Designing a minibinder against a gamma-butyrobetaine hydroxylase-like N-terminal domain

The surface this binder covers has a largely hydrophobic patch, formed by strands, a loop tyrosine and a helix, and beside it a more polar area with arginine side chains and exposed backbone. It belongs to a gamma-butyrobetaine hydroxylase-like N-terminal domain-containing protein from Gammaproteobacteria. The binder, 65 residues long, lays its second and third helices across this surface.

Target sequence: MNLPGNCPAPLAIRNRRNTRSLVIQWTETDAHEISWIELRGSCPCAGCRANRLRGNISLVAEDIAITAIHHMGYGVQLVFSDGHDRGIFPWVYLAKKRC

Starting binder sequence: SLRREIRIARNLIKEIKAKSKPPLKLLFADDSEETVNEMAKTENEDDLEMVRIIITALRQARAQL

The two are predicted to dock like this:
């Protein structure tokens, strides 16, 4: 049985305006930075996934920003400046984006 | 197999919906259900990795009930 491994919550997350990115501090020495544009473009919600599967090119606004972050223990809800609030990003999902 | 993993995900979703009061957990369960229902219709084996991610997240969500 090849179940996904355990993915604990990071020590911290920071929303950085100067780099327009989210920094995920997984451990004291392991951090990963993901741009706001990449996060919006890879939103895993059912609607965004379906849109990508239909072959639609989803253009993310150059000035997209994260306007709210809601913790839920197993991940975060990211609210974006284009009004998109359906994006729940599990920690296991964010961990796999490092590759 | 993909069908087996979808069945596991659906059972987790059902359990979370029966016990959950927080809106964010219900949102994730509802969203996950929509995703796995689409996976069941398309039966694309490339979805194995994504359904396993969903199962891991659902197990973590259940543990917090």

Every structure and every effect on binding described here comes from computation, and none from experiment. Each step makes one substitution in the parent sequence, the best design up to that point, and is compared with it. Only substitutions predicted to be beneficial are carried forward.

What does Phe28Ser, in the binder's second helix, do to the interface?

Result: It is predicted to be strongly deleterious. Phe28 rests against target Tyr74, Ile88 and Pro90, and with serine the complex can no longer be modelled reliably. A small polar side chain probably cannot cover this hydrophobic patch as the ring does.

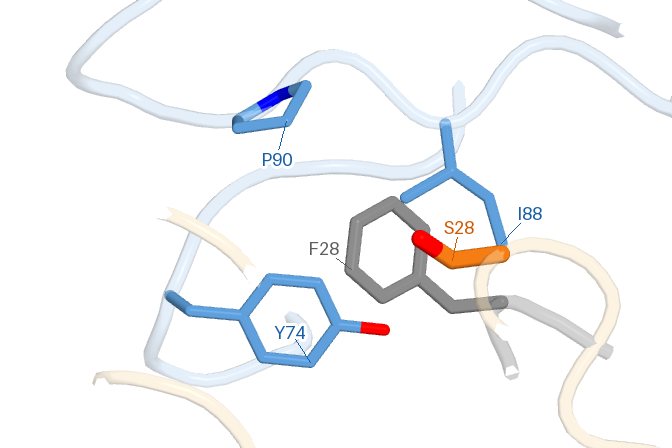
Phe28Ser is shown with the old side chain in gray, the new one in orange, and target Tyr74, Ile88 and Pro90 in blue. Each close-up shows one of several predicted models, with close polar atoms joined by dashes; a bond that most other predictions lack is treated as absent in the text.

One turn along the same helix, how does Asp31Phe fare?

Result: The predicted effect is deleterious. Asp31 lies against target Cys45 and Ala46, hydrogen bonds to the Ala46 backbone and forms a salt bridge with target Arg86. Phenylalanine can make neither polar interaction, which may be why the variant finds no convincing position on the target.

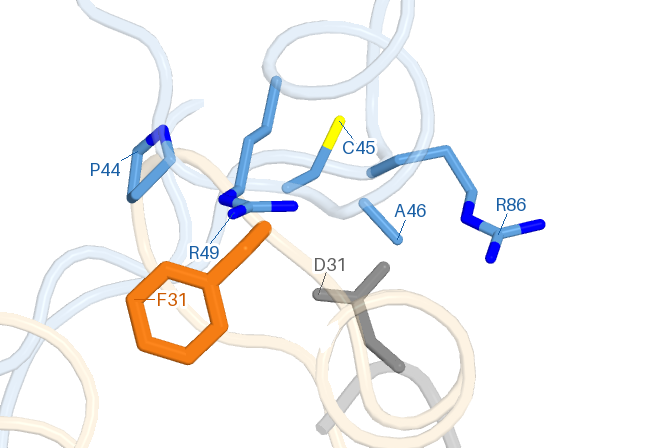
Asp31Phe is overlaid on the parent's pose, near target Cys45, Ala46 and Arg86.

What follows from Arg52Met in the third helix?

Result: This substitution is predicted to be neutral. Binder Arg52 has no consistent partner on the target, whereas methionine reaches target Leu3. A contact so near the end of the target chain may be too peripheral to matter.

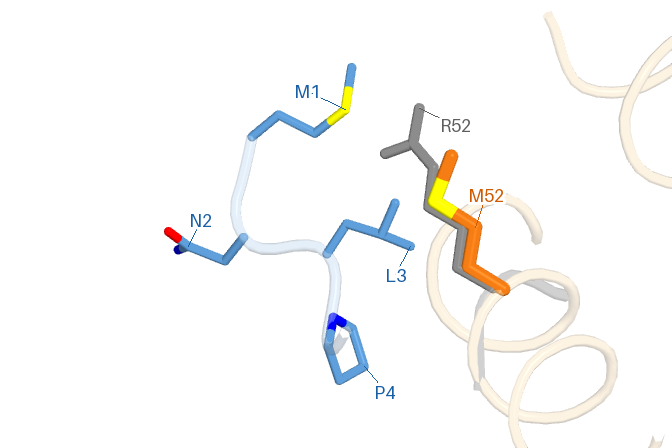
Arg52Met appears beside target Met1, Asn2, Leu3 and Pro4.

How does the second helix respond to the larger side chain of Leu27Trp?

Result: The prediction is neutral. Leu27 touches target Ile88, and tryptophan keeps that contact while extending to target Arg86. There seems to be room for a bigger hydrophobic group, but no reward for it.

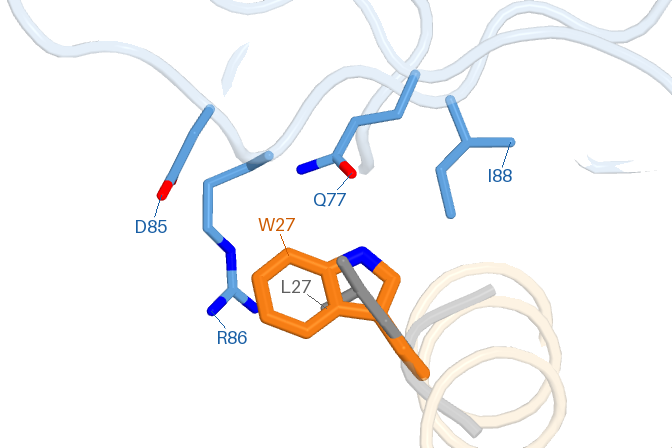
Leu27Trp is drawn with target Gln77, Asp85, Arg86 and Ile88.

What if binder position 31 is trimmed to a methyl group by Asp31Ala?

Result: The change is predicted to be deleterious, and the binder's placement becomes uncertain. Alanine is unlikely to clash with anything, so this points to the loss of the carboxylate and its bonds to target Ala46 and Arg86.

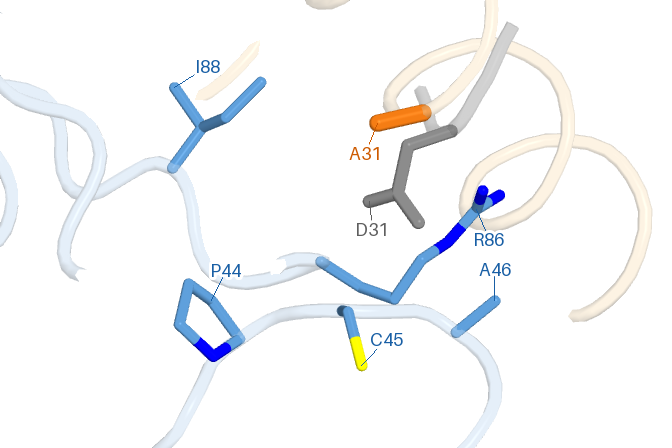
Asp31Ala is shown among target Pro44, Cys45, Ala46, Arg86 and Ile88.

Does removing a nearby charge on the second helix, with Glu34Gln, make a difference?

Result: It is predicted to be neutral. Glutamate and glutamine both lean on target Ala46, which suggests that this contact does not depend on the charge.

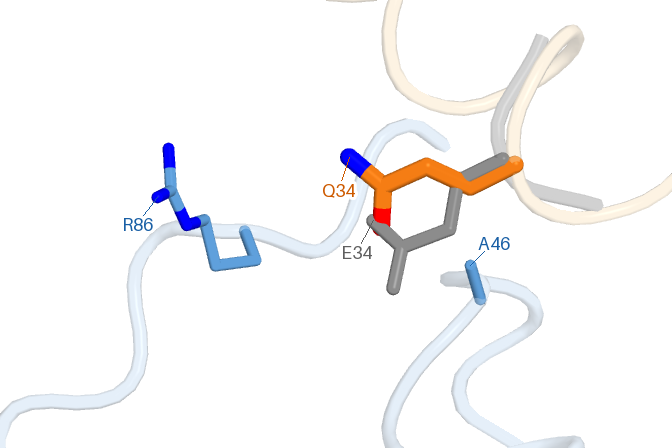
Glu34Gln appears with target Ala46 and Arg86.

What happens when Asp47Trp puts an aromatic ring on the third helix?

Result: A deleterious effect is predicted. Asp47 forms a salt bridge with target Arg49, and the tryptophan variant gives no dependable model of the complex. Tryptophan can stack against arginine in other settings, but here it apparently does not replace the charge pair.

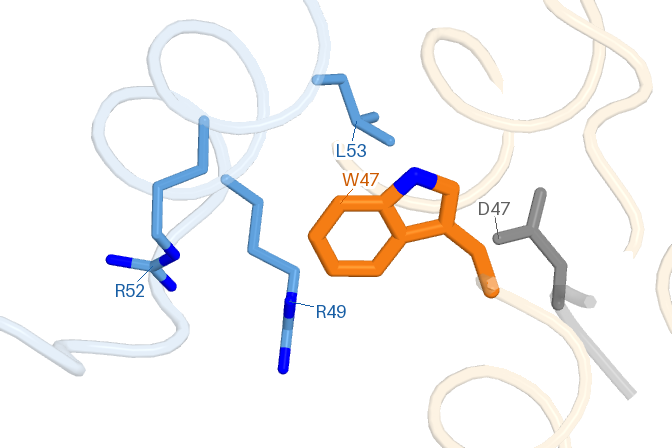
Asp47Trp is drawn with the target's Arg49, Arg52 and Leu53.

How does a small polar side chain perform at binder position 31, in Asp31Thr?

Result: Threonine is predicted to be deleterious, leaving the bound arrangement in doubt. Its hydroxyl can form hydrogen bonds, but it has no charge for target Arg86 and may lack the reach to meet the backbone of target Ala46.

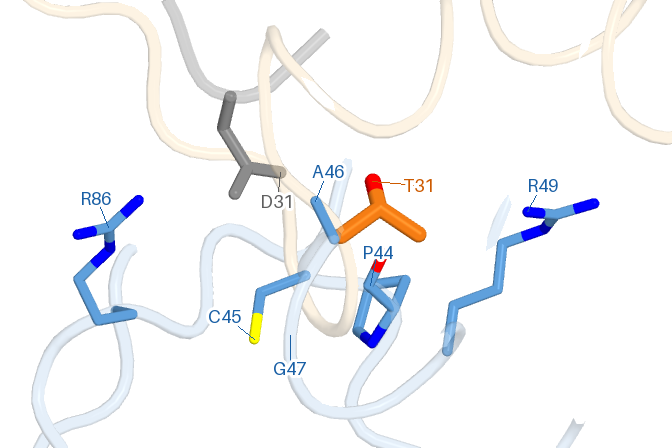
Asp31Thr is superimposed on the parent's pose, beside target Cys45, Ala46, Gly47 and Arg86.

And how does a long, flexible one perform, in Asp31Met?

Result: Methionine is also predicted to be deleterious, with no trustworthy placement of the binder. It could in principle mould itself to target Cys45 and Ala46, but flexibility seems not to make up for the polar bonds of aspartate.

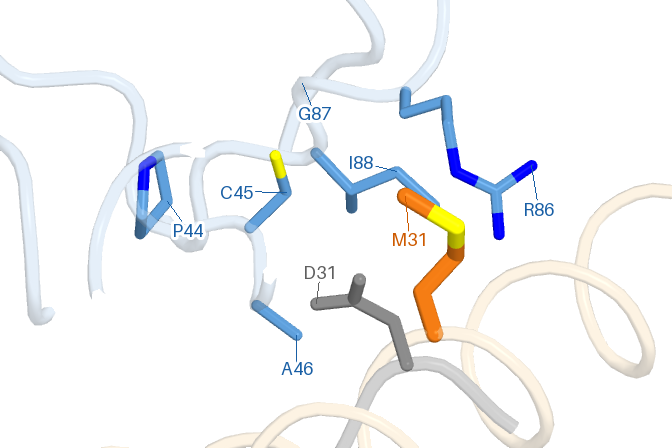
Asp31Met is shown near target Cys45, Ala46, Arg86 and Ile88.

What does the branched side chain of Asp31Ile do at this site?

Result: It is predicted to be strongly deleterious, and no clear binding mode emerges. Like the other replacements, isoleucine removes the carboxylate that engages target Ala46 and Arg86. Nonpolar bulk close to the helix backbone may add to the cost, though the contacts do not establish why this loss is larger.

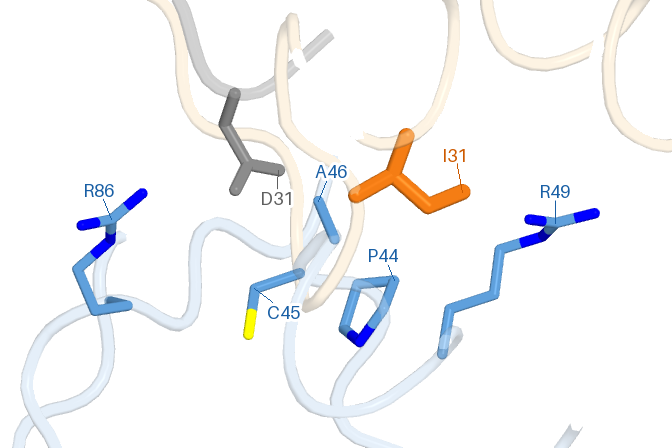
Asp31Ile is laid over the parent's pose, with target Cys45, Ala46, Arg49 and Arg86.

Farther along the second helix, what is the effect of Met39Tyr?

Result: The substitution is predicted to be deleterious. Met39 lies along target Arg49, and with tyrosine the binder cannot be placed with confidence. A rigid ring may fit beside the arginine less easily than a pliable chain.

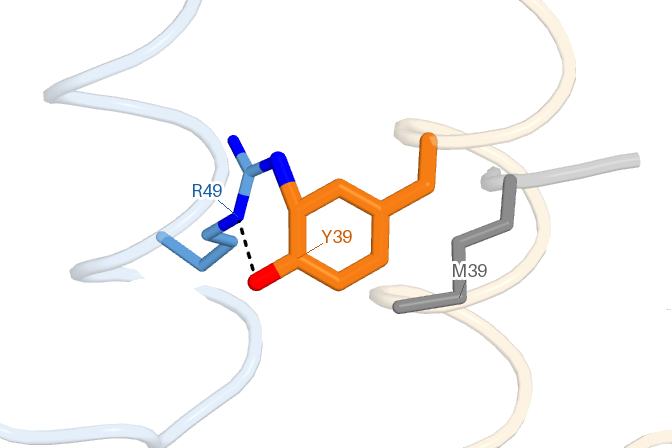
Met39Tyr appears next to target Arg49.

What comes of Ala61Leu, near the end of the third helix?

Result: It is predicted to be strongly beneficial, and Leu61 enters the parent sequence. Alanine already touches target Tyr74, and leucine keeps the same partner. The likely gain is that the longer hydrophobic side chain covers more of the tyrosine ring.

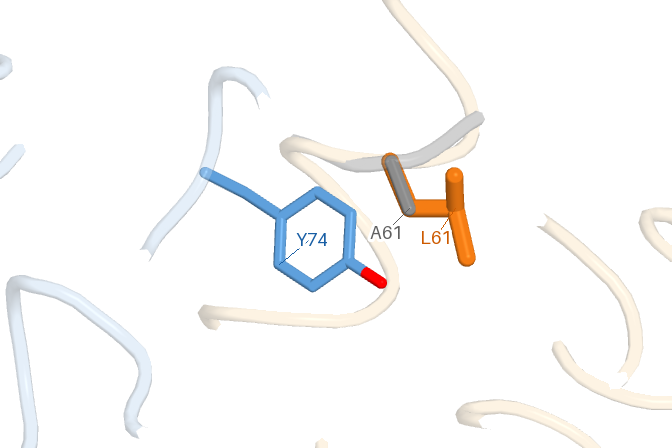
Ala61Leu is drawn with target Tyr74.

With Leu61 in place, how does Leu27Arg fare in the second helix?

Result: The prediction is strongly deleterious, and the complex loses its well-defined arrangement. Leucine and tryptophan both sit against target Ile88, so size alone is unlikely to be the problem. More probably, a positive charge is ill suited to a hydrophobic spot close to target Arg86.

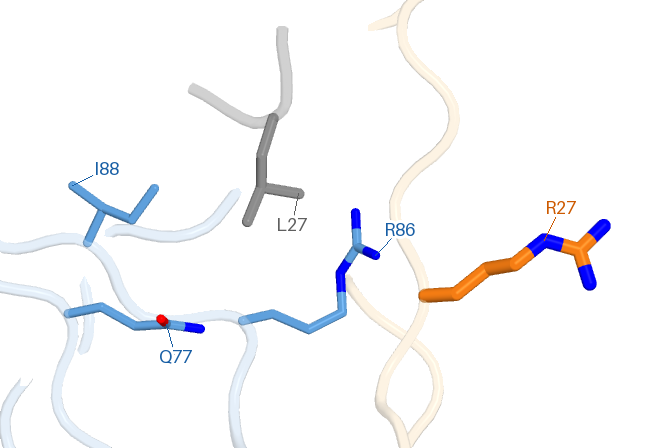
Leu27Arg is overlaid on the parent's pose, near target Gln77, Arg86 and Ile88.

What does Ile53Tyr do in the middle of the third helix?

Result: Tyrosine is predicted to be strongly deleterious. Ile53 nestles among Val92, Tyr93 and Lys96 on a target helix, whereas the variant has no reliable bound structure. The niche probably suits a compact aliphatic group better than a long ring with a polar tip.

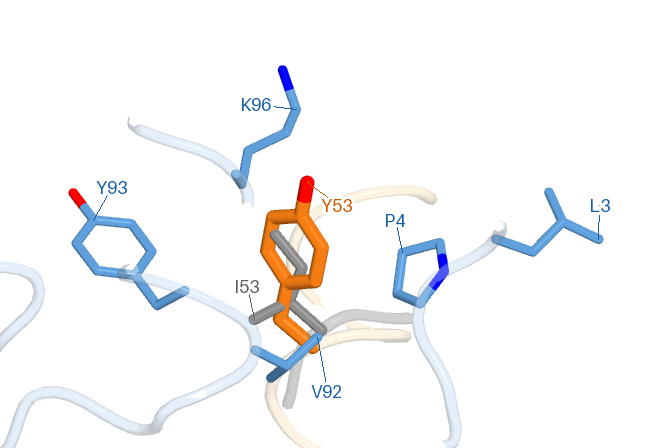
Ile53Tyr is shown with target Leu3, Pro4, Val92, Tyr93 and Lys96.

What happens when Lys25Asp reverses a charge on the second helix?

Result: A strongly beneficial effect is predicted, and Asp25 joins Leu61 in the parent sequence. Lys25 touches target Tyr74 in the starting design but has no lasting target contact once Leu61 is present. Aspartate both rests against Tyr74 and hydrogen bonds to it, plausibly because its short side chain holds an acceptor near the tyrosine hydroxyl.

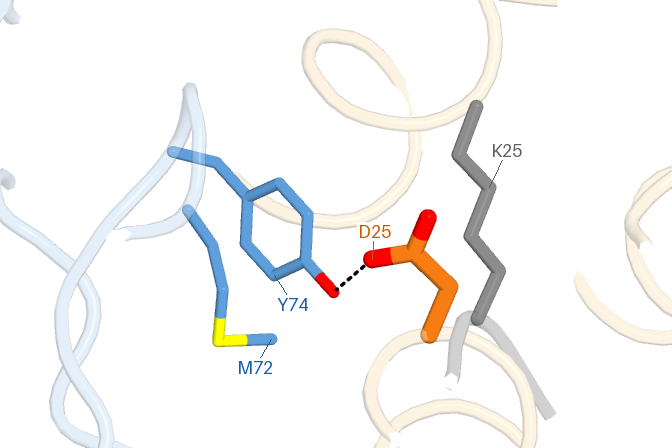
Lys25Asp appears beside target Met72 and Tyr74.

How does another charge reversal on that helix, Lys41Glu, turn out?

Result: It is predicted to be strongly deleterious, and the variant cannot be positioned reliably. Lys41 has no regular contact with the target, so the contacts do not explain the loss. An effect on the binder's own fold or charge balance is possible.

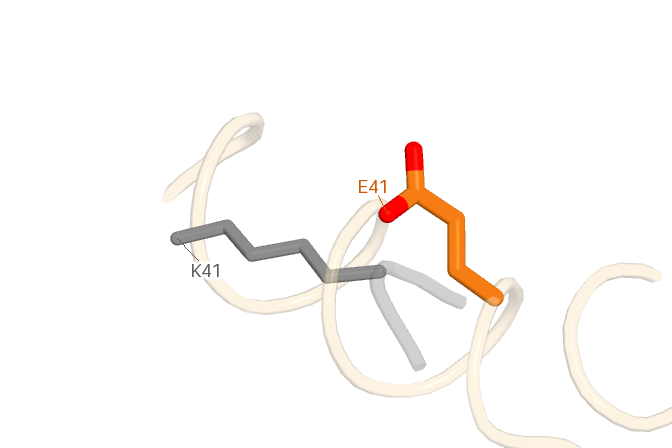
Lys41Glu is superimposed on the parent's pose, with no target residue near enough to draw.

What does an aromatic side chain do at Met50Phe, on the third helix?

Result: The exchange is predicted to be neutral, so Met50 stays. Methionine touches target Tyr93, and phenylalanine adds target Pro44 and Arg49. However, binder Thr35 and Met39 lose their own contacts with Arg49, so the gains and losses may cancel.

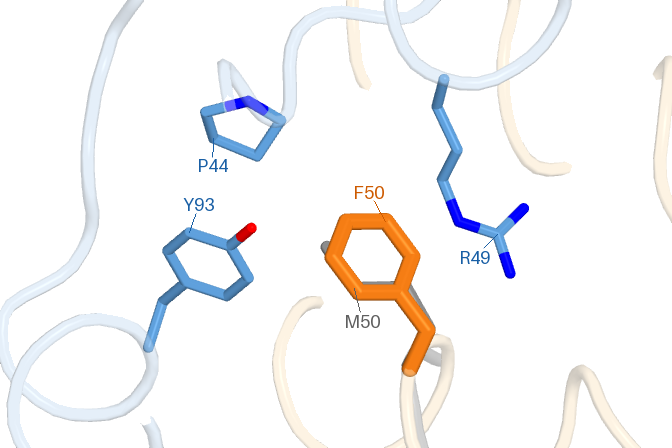
Met50Phe is drawn with target Pro44, Arg49 and Tyr93.

What is the effect of Thr42Arg in the second helix?

Result: Arginine is predicted to be strongly deleterious, with no credible model of the complex. Thr42 does not consistently touch the target, so no lost contact accounts for this. A long cationic side chain might crowd or repel target Arg49, but that is conjecture.

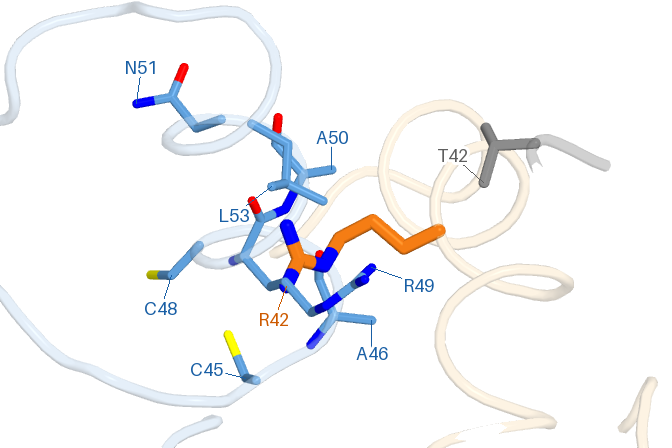
Thr42Arg is laid over the parent's pose, near target Ala46, Cys48, Arg49 and Ala50.

The best design overall is Lys25Asp/Ala61Leu, which is predicted to bind much better than the starting design and has a confidently modelled interface.

Final binder sequence: SLRREIRIARNLIKEIKAKSKPPLDLLFADDSEETVNEMAKTENEDDLEMVRIIITALRQLRAQL

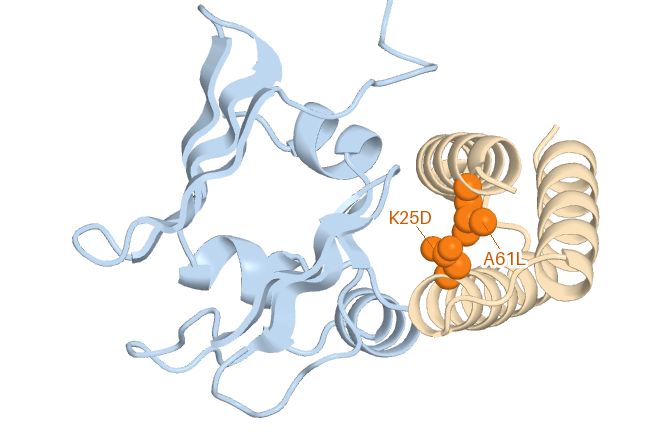
The whole final complex is shown with the target in pale blue, the binder in pale orange and the Lys25Asp/Ala61Leu side chains as orange spheres.

The predictions favor a binder that surrounds target Tyr74, with leucine at binder position 61 to cover it, aspartate at 25 to hydrogen bond to it, and phenylalanine at 28 to span it together with target Ile88 and Pro90. They also favor a hydrophobic residue at binder position 27 against target Ile88, and the compact isoleucine at 53 against target Val92, Tyr93 and Lys96. In the final model, binder Gln60 and Gln64 add hydrogen bonds to target loops, although no step tests them.

On the polar side, aspartate is preferred at binder position 31 over every replacement tried. Its hydrogen bond to the backbone of target Ala46 persists in the final model, while its salt bridge to target Arg86 does not. Target Arg49 is best served by the binder's acidic Asp47 and flexible Met39.

The predictions argue against serine at binder position 28, arginine at 27 or 42, glutamate at 41, and the large aromatic side chains tried at 39, 47 and 53. Reaching extra target residues from binder positions 27, 50 or 52 brings no predicted gain, whereas both improvements come at positions facing the target tyrosine that the binder touches from the start.